# Varying a nanobody against an EthD domain-containing protein

The target was an EthD domain-containing protein: MPSSTLTVLYPALKGEGDKFDLDYYLSTHMKIAREAWLGLGLINYQIINFTSGAAGAESAFSVAAVLTFDSADGAKSIGTAAETKAVLADVPNFTNVQPSLLFGDVREQWSKQ

The starting binder was a 122-residue nanobody: EVQLVESGGGVVQPGGSLRLSCAASGFTLSTYVMYWYRQAAGIERELIASILKRGRTDYADSVKGRFTISRDNSENTMYLQMNSLRAEDTGLYYCVKKEFLWFSGREPENVWGQGTLVTVSS

The predicted pose of the binder on its target:
Amino acid sequence: MPSSTLTVLYPALKGEGDKFDLDYYLSTHMKIAREAWLGLGLINYQIINFTSGAAGAESAFSVAAVLTFDSADGAKSIGTAAETKAVLADVPNFTNVQPSLLFGDVREQWSKQ
Amino acid sequence: EVQLVESGGGVVQPGGSLRLSCAASGFTLSTYVMYWYRQAAGIERELIASILKRGRTDYADSVKGRFTISRDNSENTMYLQMNSLRAEDTGLYYCVKKEFLWFSGREPENVWGQGTLVTVSS
Repeated sequence: MPSSTLTVLYPALKGEGDKFDLDYYLSTHMKIAREAWLGLGLINYQIINFTSGAAGAESAFSVAAVLTFDSADGAKSIGTAAETKAVLADVPNFTNVQPSLLFGDVREQWSKQ
Repeated sequence: EVQLVESGGGVVQPGGSLRLSCAASGFTLSTYVMYWYRQAAGIERELIASILKRGRTDYADSVKGRFTISRDNSENTMYLQMNSLRAEDTGLYYCVKKEFLWFSGREPENVWGQGTLVTVSS
């Protein structure tokens, strides 16, 4: 049973005018994304707020969302889905920085216990 | 076609005030992140104010407390109220629309107006 992922990766907030409203993202944006993508096979996600890079260096990234879909084509299907328009239209409500979108296959998942 | 037209620039004495306007056409201004930038002769463009879709604003430290960004959605127009102007505020002021790109390998290019000149002279 192959799973696929979408990782939405926001760059570091380096400029004086760079903004990312994490509270809105968590409370509102992710609700919009869940509602839009559940029918496309979304099964879980994690939101990561990066605190540092290695050895205390500044992180190159601020926030990531890692979303897992229940089929090999699930994550990629969002690019052509009409439901995705509402998710994209909401982005200017919480940020002015352009994220990178990364698609992947889950090759291994290990958990203690 | 997307267009941004700035107006309201001029010559003003230190301590004076000006109100800049940015008339938008071809899109609904209130649904995008919008900026004011300025450029003094011989230096890089400086981001001085922003307004998000929900109306949250942010300012460069150099103008905070003196400048106010706002918009009138019924007129599809953004404003910059500039008070307590200083000589260092002299420059060309641009209205800018933030662009996002999705599912592309290229960086988005923002849309810029032509600029309106503000001269603060004693």

The site on the target centred on a helical stretch from L88 to F94 and the loop from T95 to P99. Around it lay helix residues I78, G79 and T84, strand residues L101 and F103, and a more polar group, K19, D21 and Y24. Residues are numbered sequentially along each chain, not by an antibody scheme.

Nothing was measured in a lab: every structure and outcome here was computed. Each design was made from the best one so far, the incumbent, and compared with it.

## 1. W to F at position 102

In the binder's CDR3 loop, W102 rested against target L88, V91, P99 and L101. With phenylalanine, the design was predicted to bind more tightly and became the incumbent. F102 kept all those partners, while binder F100 gained target P92 and P99. The smaller ring may have let the loop settle closer.

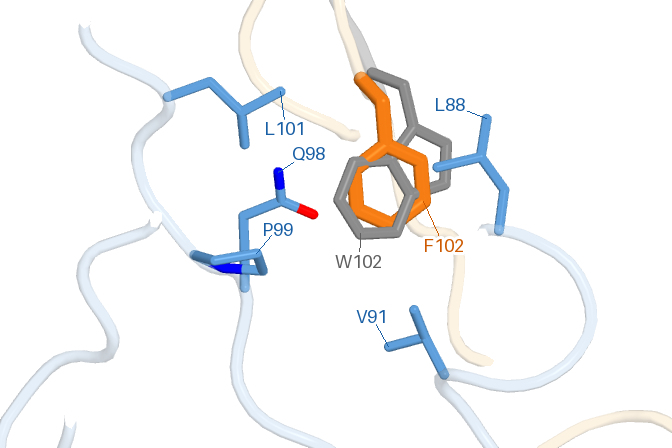
W to F at position 102, old side chain gray and new orange, with target L88, V91, Q98, P99 and L101 in blue. The close-ups each come from a single predicted structure, whose polar contacts are dashed; the description keeps to bonds found in a majority of the models.

## 2. R to K at position 56, L to I at position 101

Binder R56, in CDR2, only grazed target D21, while binder L101 made a backbone hydrogen bond to target Q98. Predicted binding became far tighter, and both mutations were carried forward.

The new residues had the same contacts as the old. Elsewhere, binder R54 gained a backbone hydrogen bond to target N93, and binder F103 lost target I78. These shifts did not readily explain so large a gain, and neither mutation was tested alone.

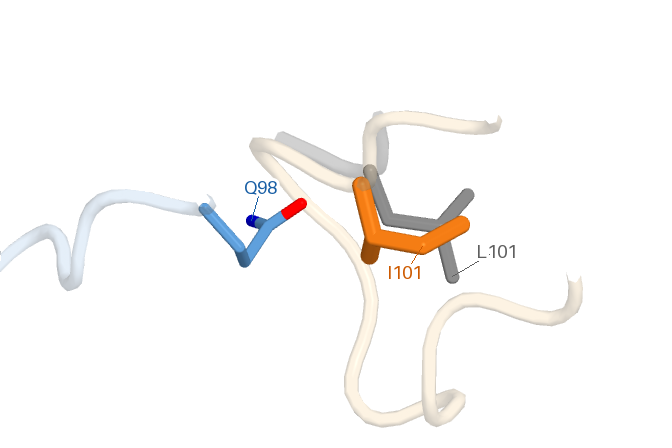
L to I at position 101, beside target Q98.

## 3. K to I at position 53, F to L at position 103

Binder K53 hydrogen-bonded to the target backbone at A89 and P92 and lay against P92 and N93. Binder F103 touched target G79, T84, L88, L101 and F103. This design was predicted to bind far more weakly and could not be placed reliably on the target. Losing lysine's hydrogen-bonding tip, the aromatic ring or both could have been responsible.

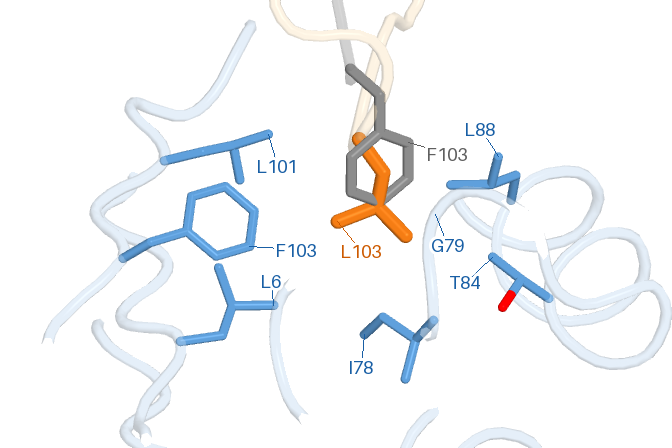
F to L at position 103, with target residues including I78, T84, L88, L101 and F103.

## 4. F to L at position 100

The ring of binder F100, in CDR3, lay across target V91, P92, T95, N96, Q98 and P99. The leucine design was predicted to bind more weakly. L100 reached only Q98, suggesting that it could not cover this surface as a flat ring did. Binder R54 also lost its backbone bond to target N93, and binder P108 left Q98, although binder F103 picked up target L6 and I78.

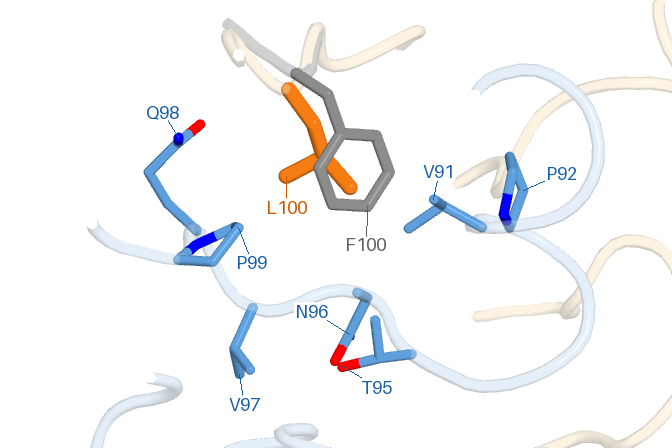
F to L at position 100, with target V91, P92 and T95 through P99.

## 5. P to L at position 108

Binder P108, late in CDR3, leaned on target Q98. Leucine here made predicted binding far weaker, and no dependable binding geometry emerged. Proline restricts the backbone, so it may have mattered more for shaping CDR3 than for its modest contact.

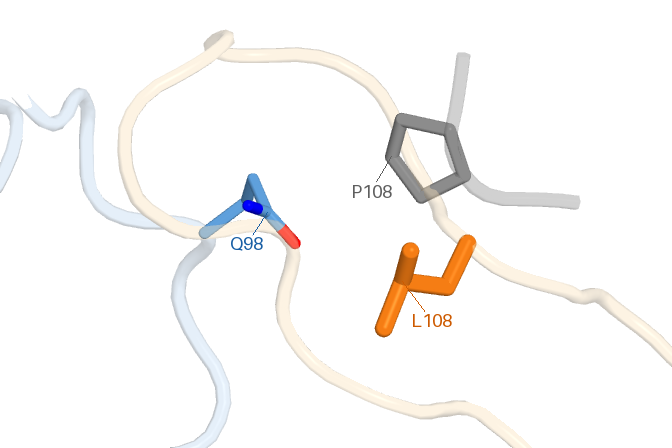
P to L at position 108, laid onto the earlier design's pose beside target Q98.

## 6. L to F at position 52, P to L at position 108

Binder L52, in CDR2, touched target K19, and binder P108 touched target Q98. The double mutant was predicted to bind far more weakly, with its placement uncertain. The mutation at 108 had done that alone, so little could be learned about position 52.

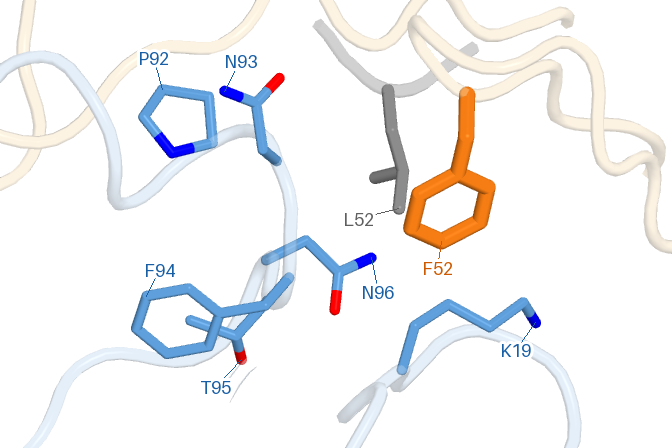
L to F at position 52, with target K19 and P92 through N96.

## 7. F to W at position 100

Binder F100 covered target V91, P92 and much of the following loop. With tryptophan, the nanobody was predicted to bind more weakly. W100 kept every partner and added target V97, but binder F102 lost target L101. The bulkier ring may have gained its reach at its neighbour's expense.

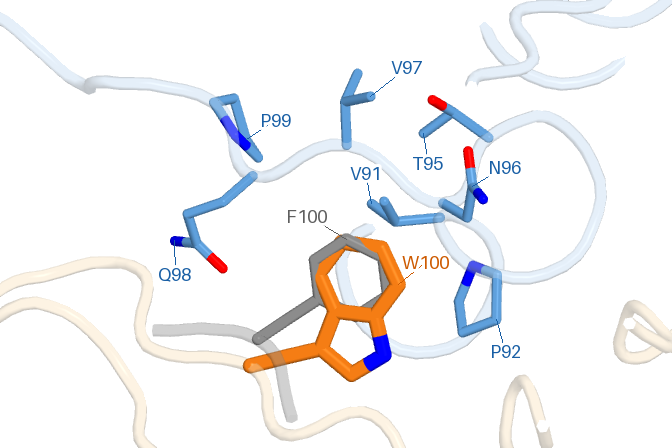
F to W at position 100, against target V91, P92 and T95 through P99.

## 8. T to D at position 31

Binder T31, in CDR1, just brushed target P92. The aspartate design was predicted to bind more tightly and took over as incumbent. D31 stayed just as peripheral, while binder F103 regained target I78. A longer-range effect of the negative charge was possible, but the local contacts offered no explanation.

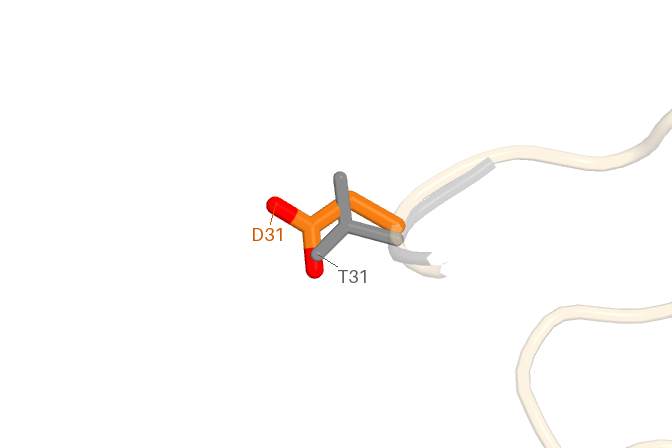
T to D at position 31, with no target residue near enough to draw.

## 9. F to H at position 100

Binder F100 presented a nonpolar face to target V91, P92, T95, N96, Q98 and P99. Weaker binding was predicted for histidine. H100 retained V91 and N96 and hydrogen-bonded to the backbone of target V97. That bond apparently did not repay the packing lost with a smaller, more polar ring.

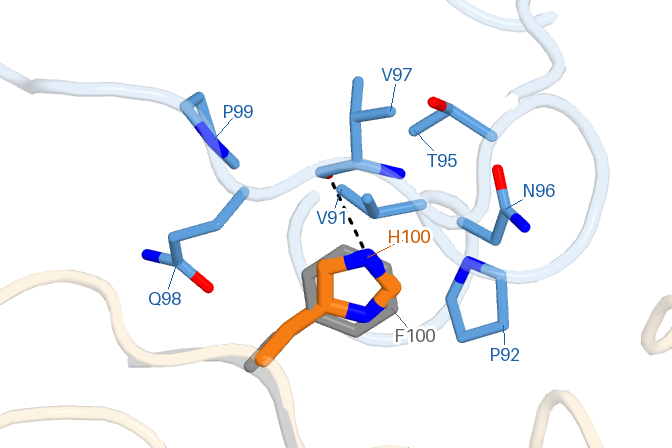
F to H at position 100, near target V91, P92 and T95 through P99.

## 10. R to H at position 54, I to F at position 101

Binder R54, in CDR2, formed a salt bridge with target D21 and lay against Y24 and N93. Binder I101 bonded through its backbone to target Q98. Together, the mutations weakened predicted binding.

H54 kept Y24 and N93 but lost the salt bridge, and the new F101 kept the backbone bond. CDR3 contacts also shifted: binder F100 traded target T95 and P99 for V97, binder F102 lost target L101, and binder R106 gained a backbone bond to target Q98. Either the missing charge pair or the altered packing might have been the cause.

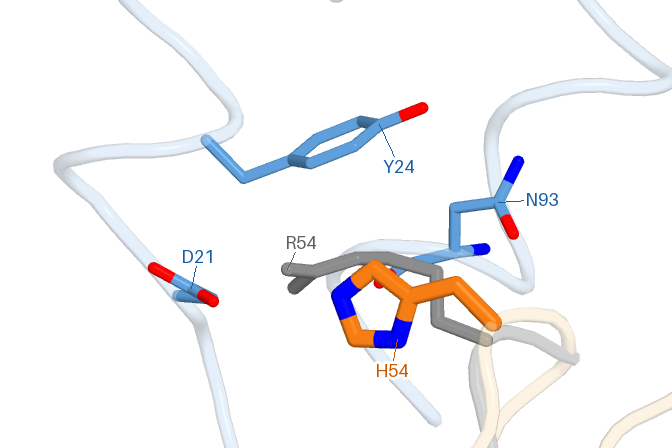
R to H at position 54, with target D21, Y24 and N93.

## 11. R to K at position 54, K to L at position 98

Binder R54 paired with target D21, while binder K98, in CDR3, hardly reached target N96 and Q98. The result was predicted to bind far more weakly. Yet K54 preserved arginine's contacts, salt bridge included, and L98 settled against target N96. The contacts did not explain the loss, which could have come from either mutation.

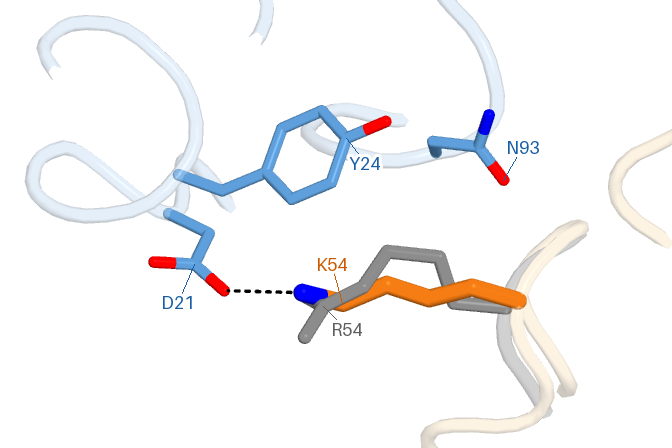
R to K at position 54, beside target D21, Y24 and N93.

## 12. F to L at position 102

Binder F102 occupied the hydrophobic patch of target L88, V91, P99 and L101. Predicted binding fell sharply with leucine. L102 lost V91 while keeping the rest, suggesting that the patch needed a ring's breadth as well as a nonpolar side chain.

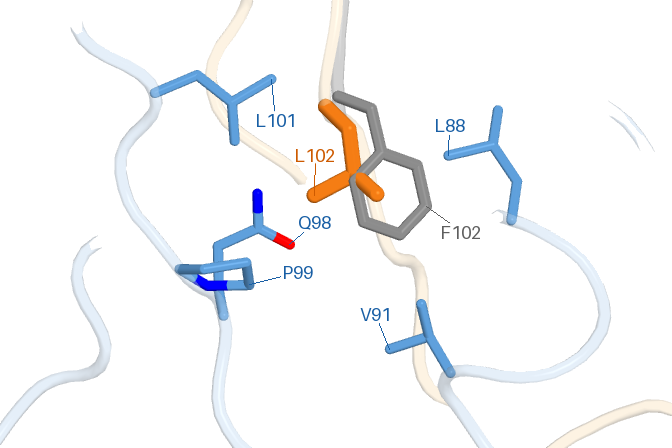
F to L at position 102, with target L88, V91, Q98, P99 and L101.

## 13. F to V at position 102

Here valine replaced the ring lying on target L88, V91, P99 and L101. This design was predicted to bind far more weakly, and no trustworthy model of the complex resulted. Valine was probably too short to span the patch.

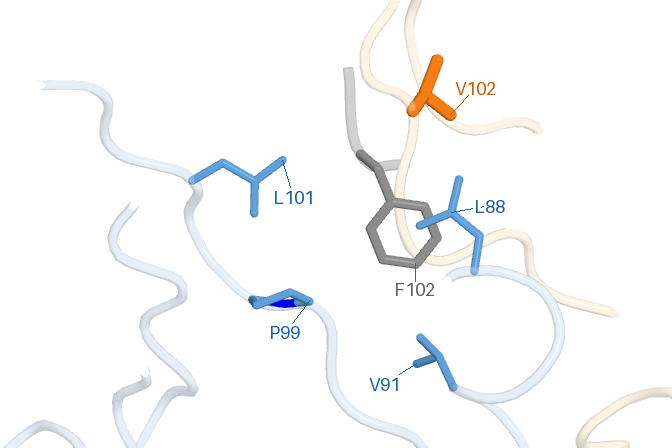
F to V at position 102, facing target L88, V91, P99 and L101.

## 14. L to P at position 52, F to P at position 103

Binder L52 met target K19, and binder F103 spread over target I78, G79, T84, L88, L101 and F103. Far weaker binding was predicted, with the nanobody's position left unresolved. Either proline could have removed useful packing or distorted its loop.

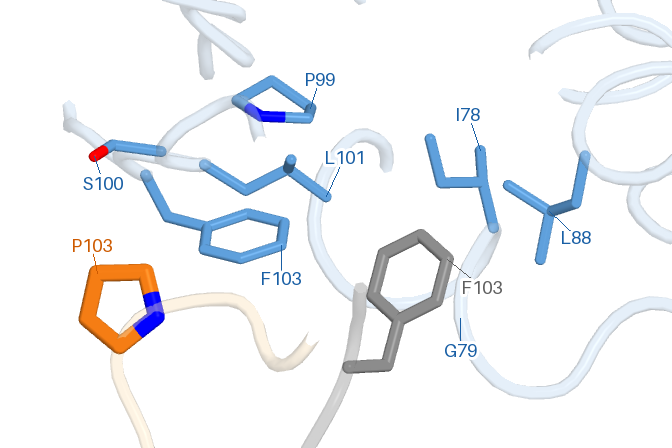
F to P at position 103, laid onto the earlier design's pose, with target residues including I78, L88, L101 and F103.

## 15. Y to A at position 35

Binder Y35, in CDR1, hydrogen-bonded to target N96. The alanine design was predicted to bind far more weakly. A35 made no consistent contact, although binder S50 now bonded to N96, and binder L52 and A60 reached target F94 and E16, respectively. These apparently could not replace the tyrosine's hydrogen bond, its bulk or both.

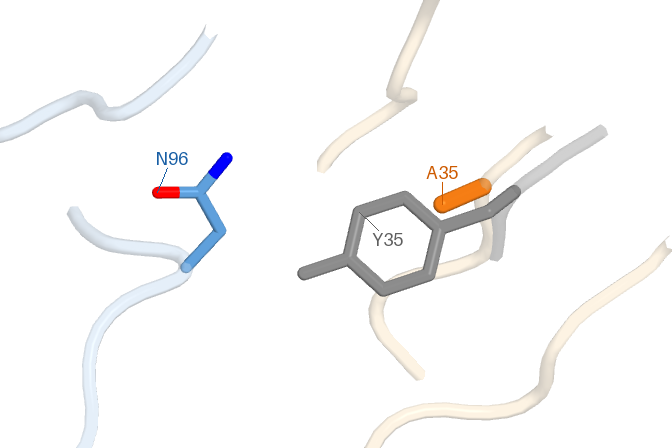
Y to A at position 35, beside target N96.

## 16. F to I at position 100

Binder F100 bridged target V91 and P92 in the helix and the adjoining loop. With isoleucine, predicted binding was far weaker. I100 held target T95, N96, Q98 and P99 but lost the helix, while binder F103 gained target L6. Branching close to the backbone may have fitted poorly, though contacts alone did not explain why the penalty exceeded leucine's.

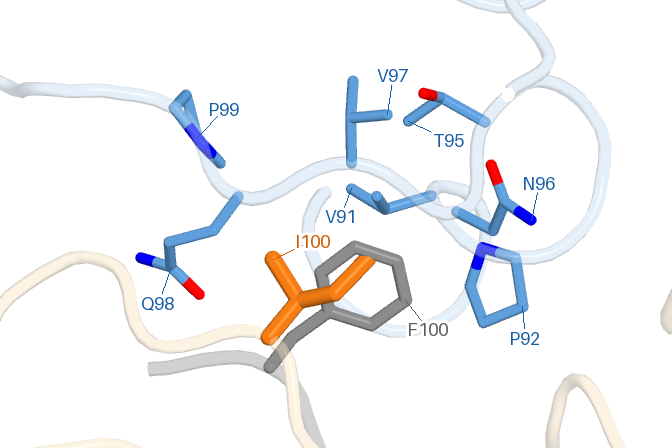
F to I at position 100, with target V91, P92 and T95 through P99.

## What this target wants from a binder

Design 8 was the best overall, predicted to bind far more tightly than the start. It carried T to D at position 31, R to K at position 56, L to I at position 101 and W to F at position 102.

Its sequence was: EVQLVESGGGVVQPGGSLRLSCAASGFTLSDYVMYWYRQAAGIERELIASILKRGKTDYADSVKGRFTISRDNSENTMYLQMNSLRAEDTGLYYCVKKEFIFFSGREPENVWGQGTLVTVSS

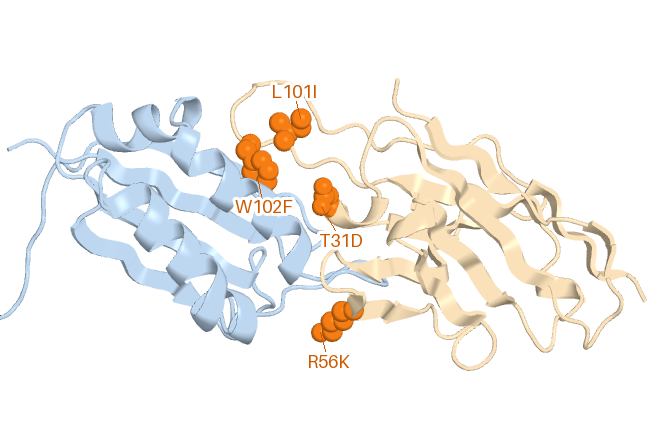
The final complex, target pale blue and binder pale orange, with side chains that differ from the start as orange spheres.

The predictions favored a CDR3 with phenylalanines at 100, 102 and 103, covering the target's helices, loop and hydrophobic strand. At 100 and 102, phenylalanine outranked both tryptophan and every smaller replacement tried; 103 was changed only alongside other mutations. They also favored proline at 108, probably for loop shape, and tyrosine at 35, bonded to target N96.

In the best model, CDR2 supplied the polar contacts: binder K53 bonded to the target backbone and binder R54 paired with target D21, though neither was tested alone. Binder I101 held target Q98 through its backbone and was favored jointly with K56, while aspartate was preferred to threonine at peripheral position 31.

The predictions argued against shrinking or enlarging the central rings, giving up binder P108 or Y35, and, less certainly, putting prolines at 52 and 103.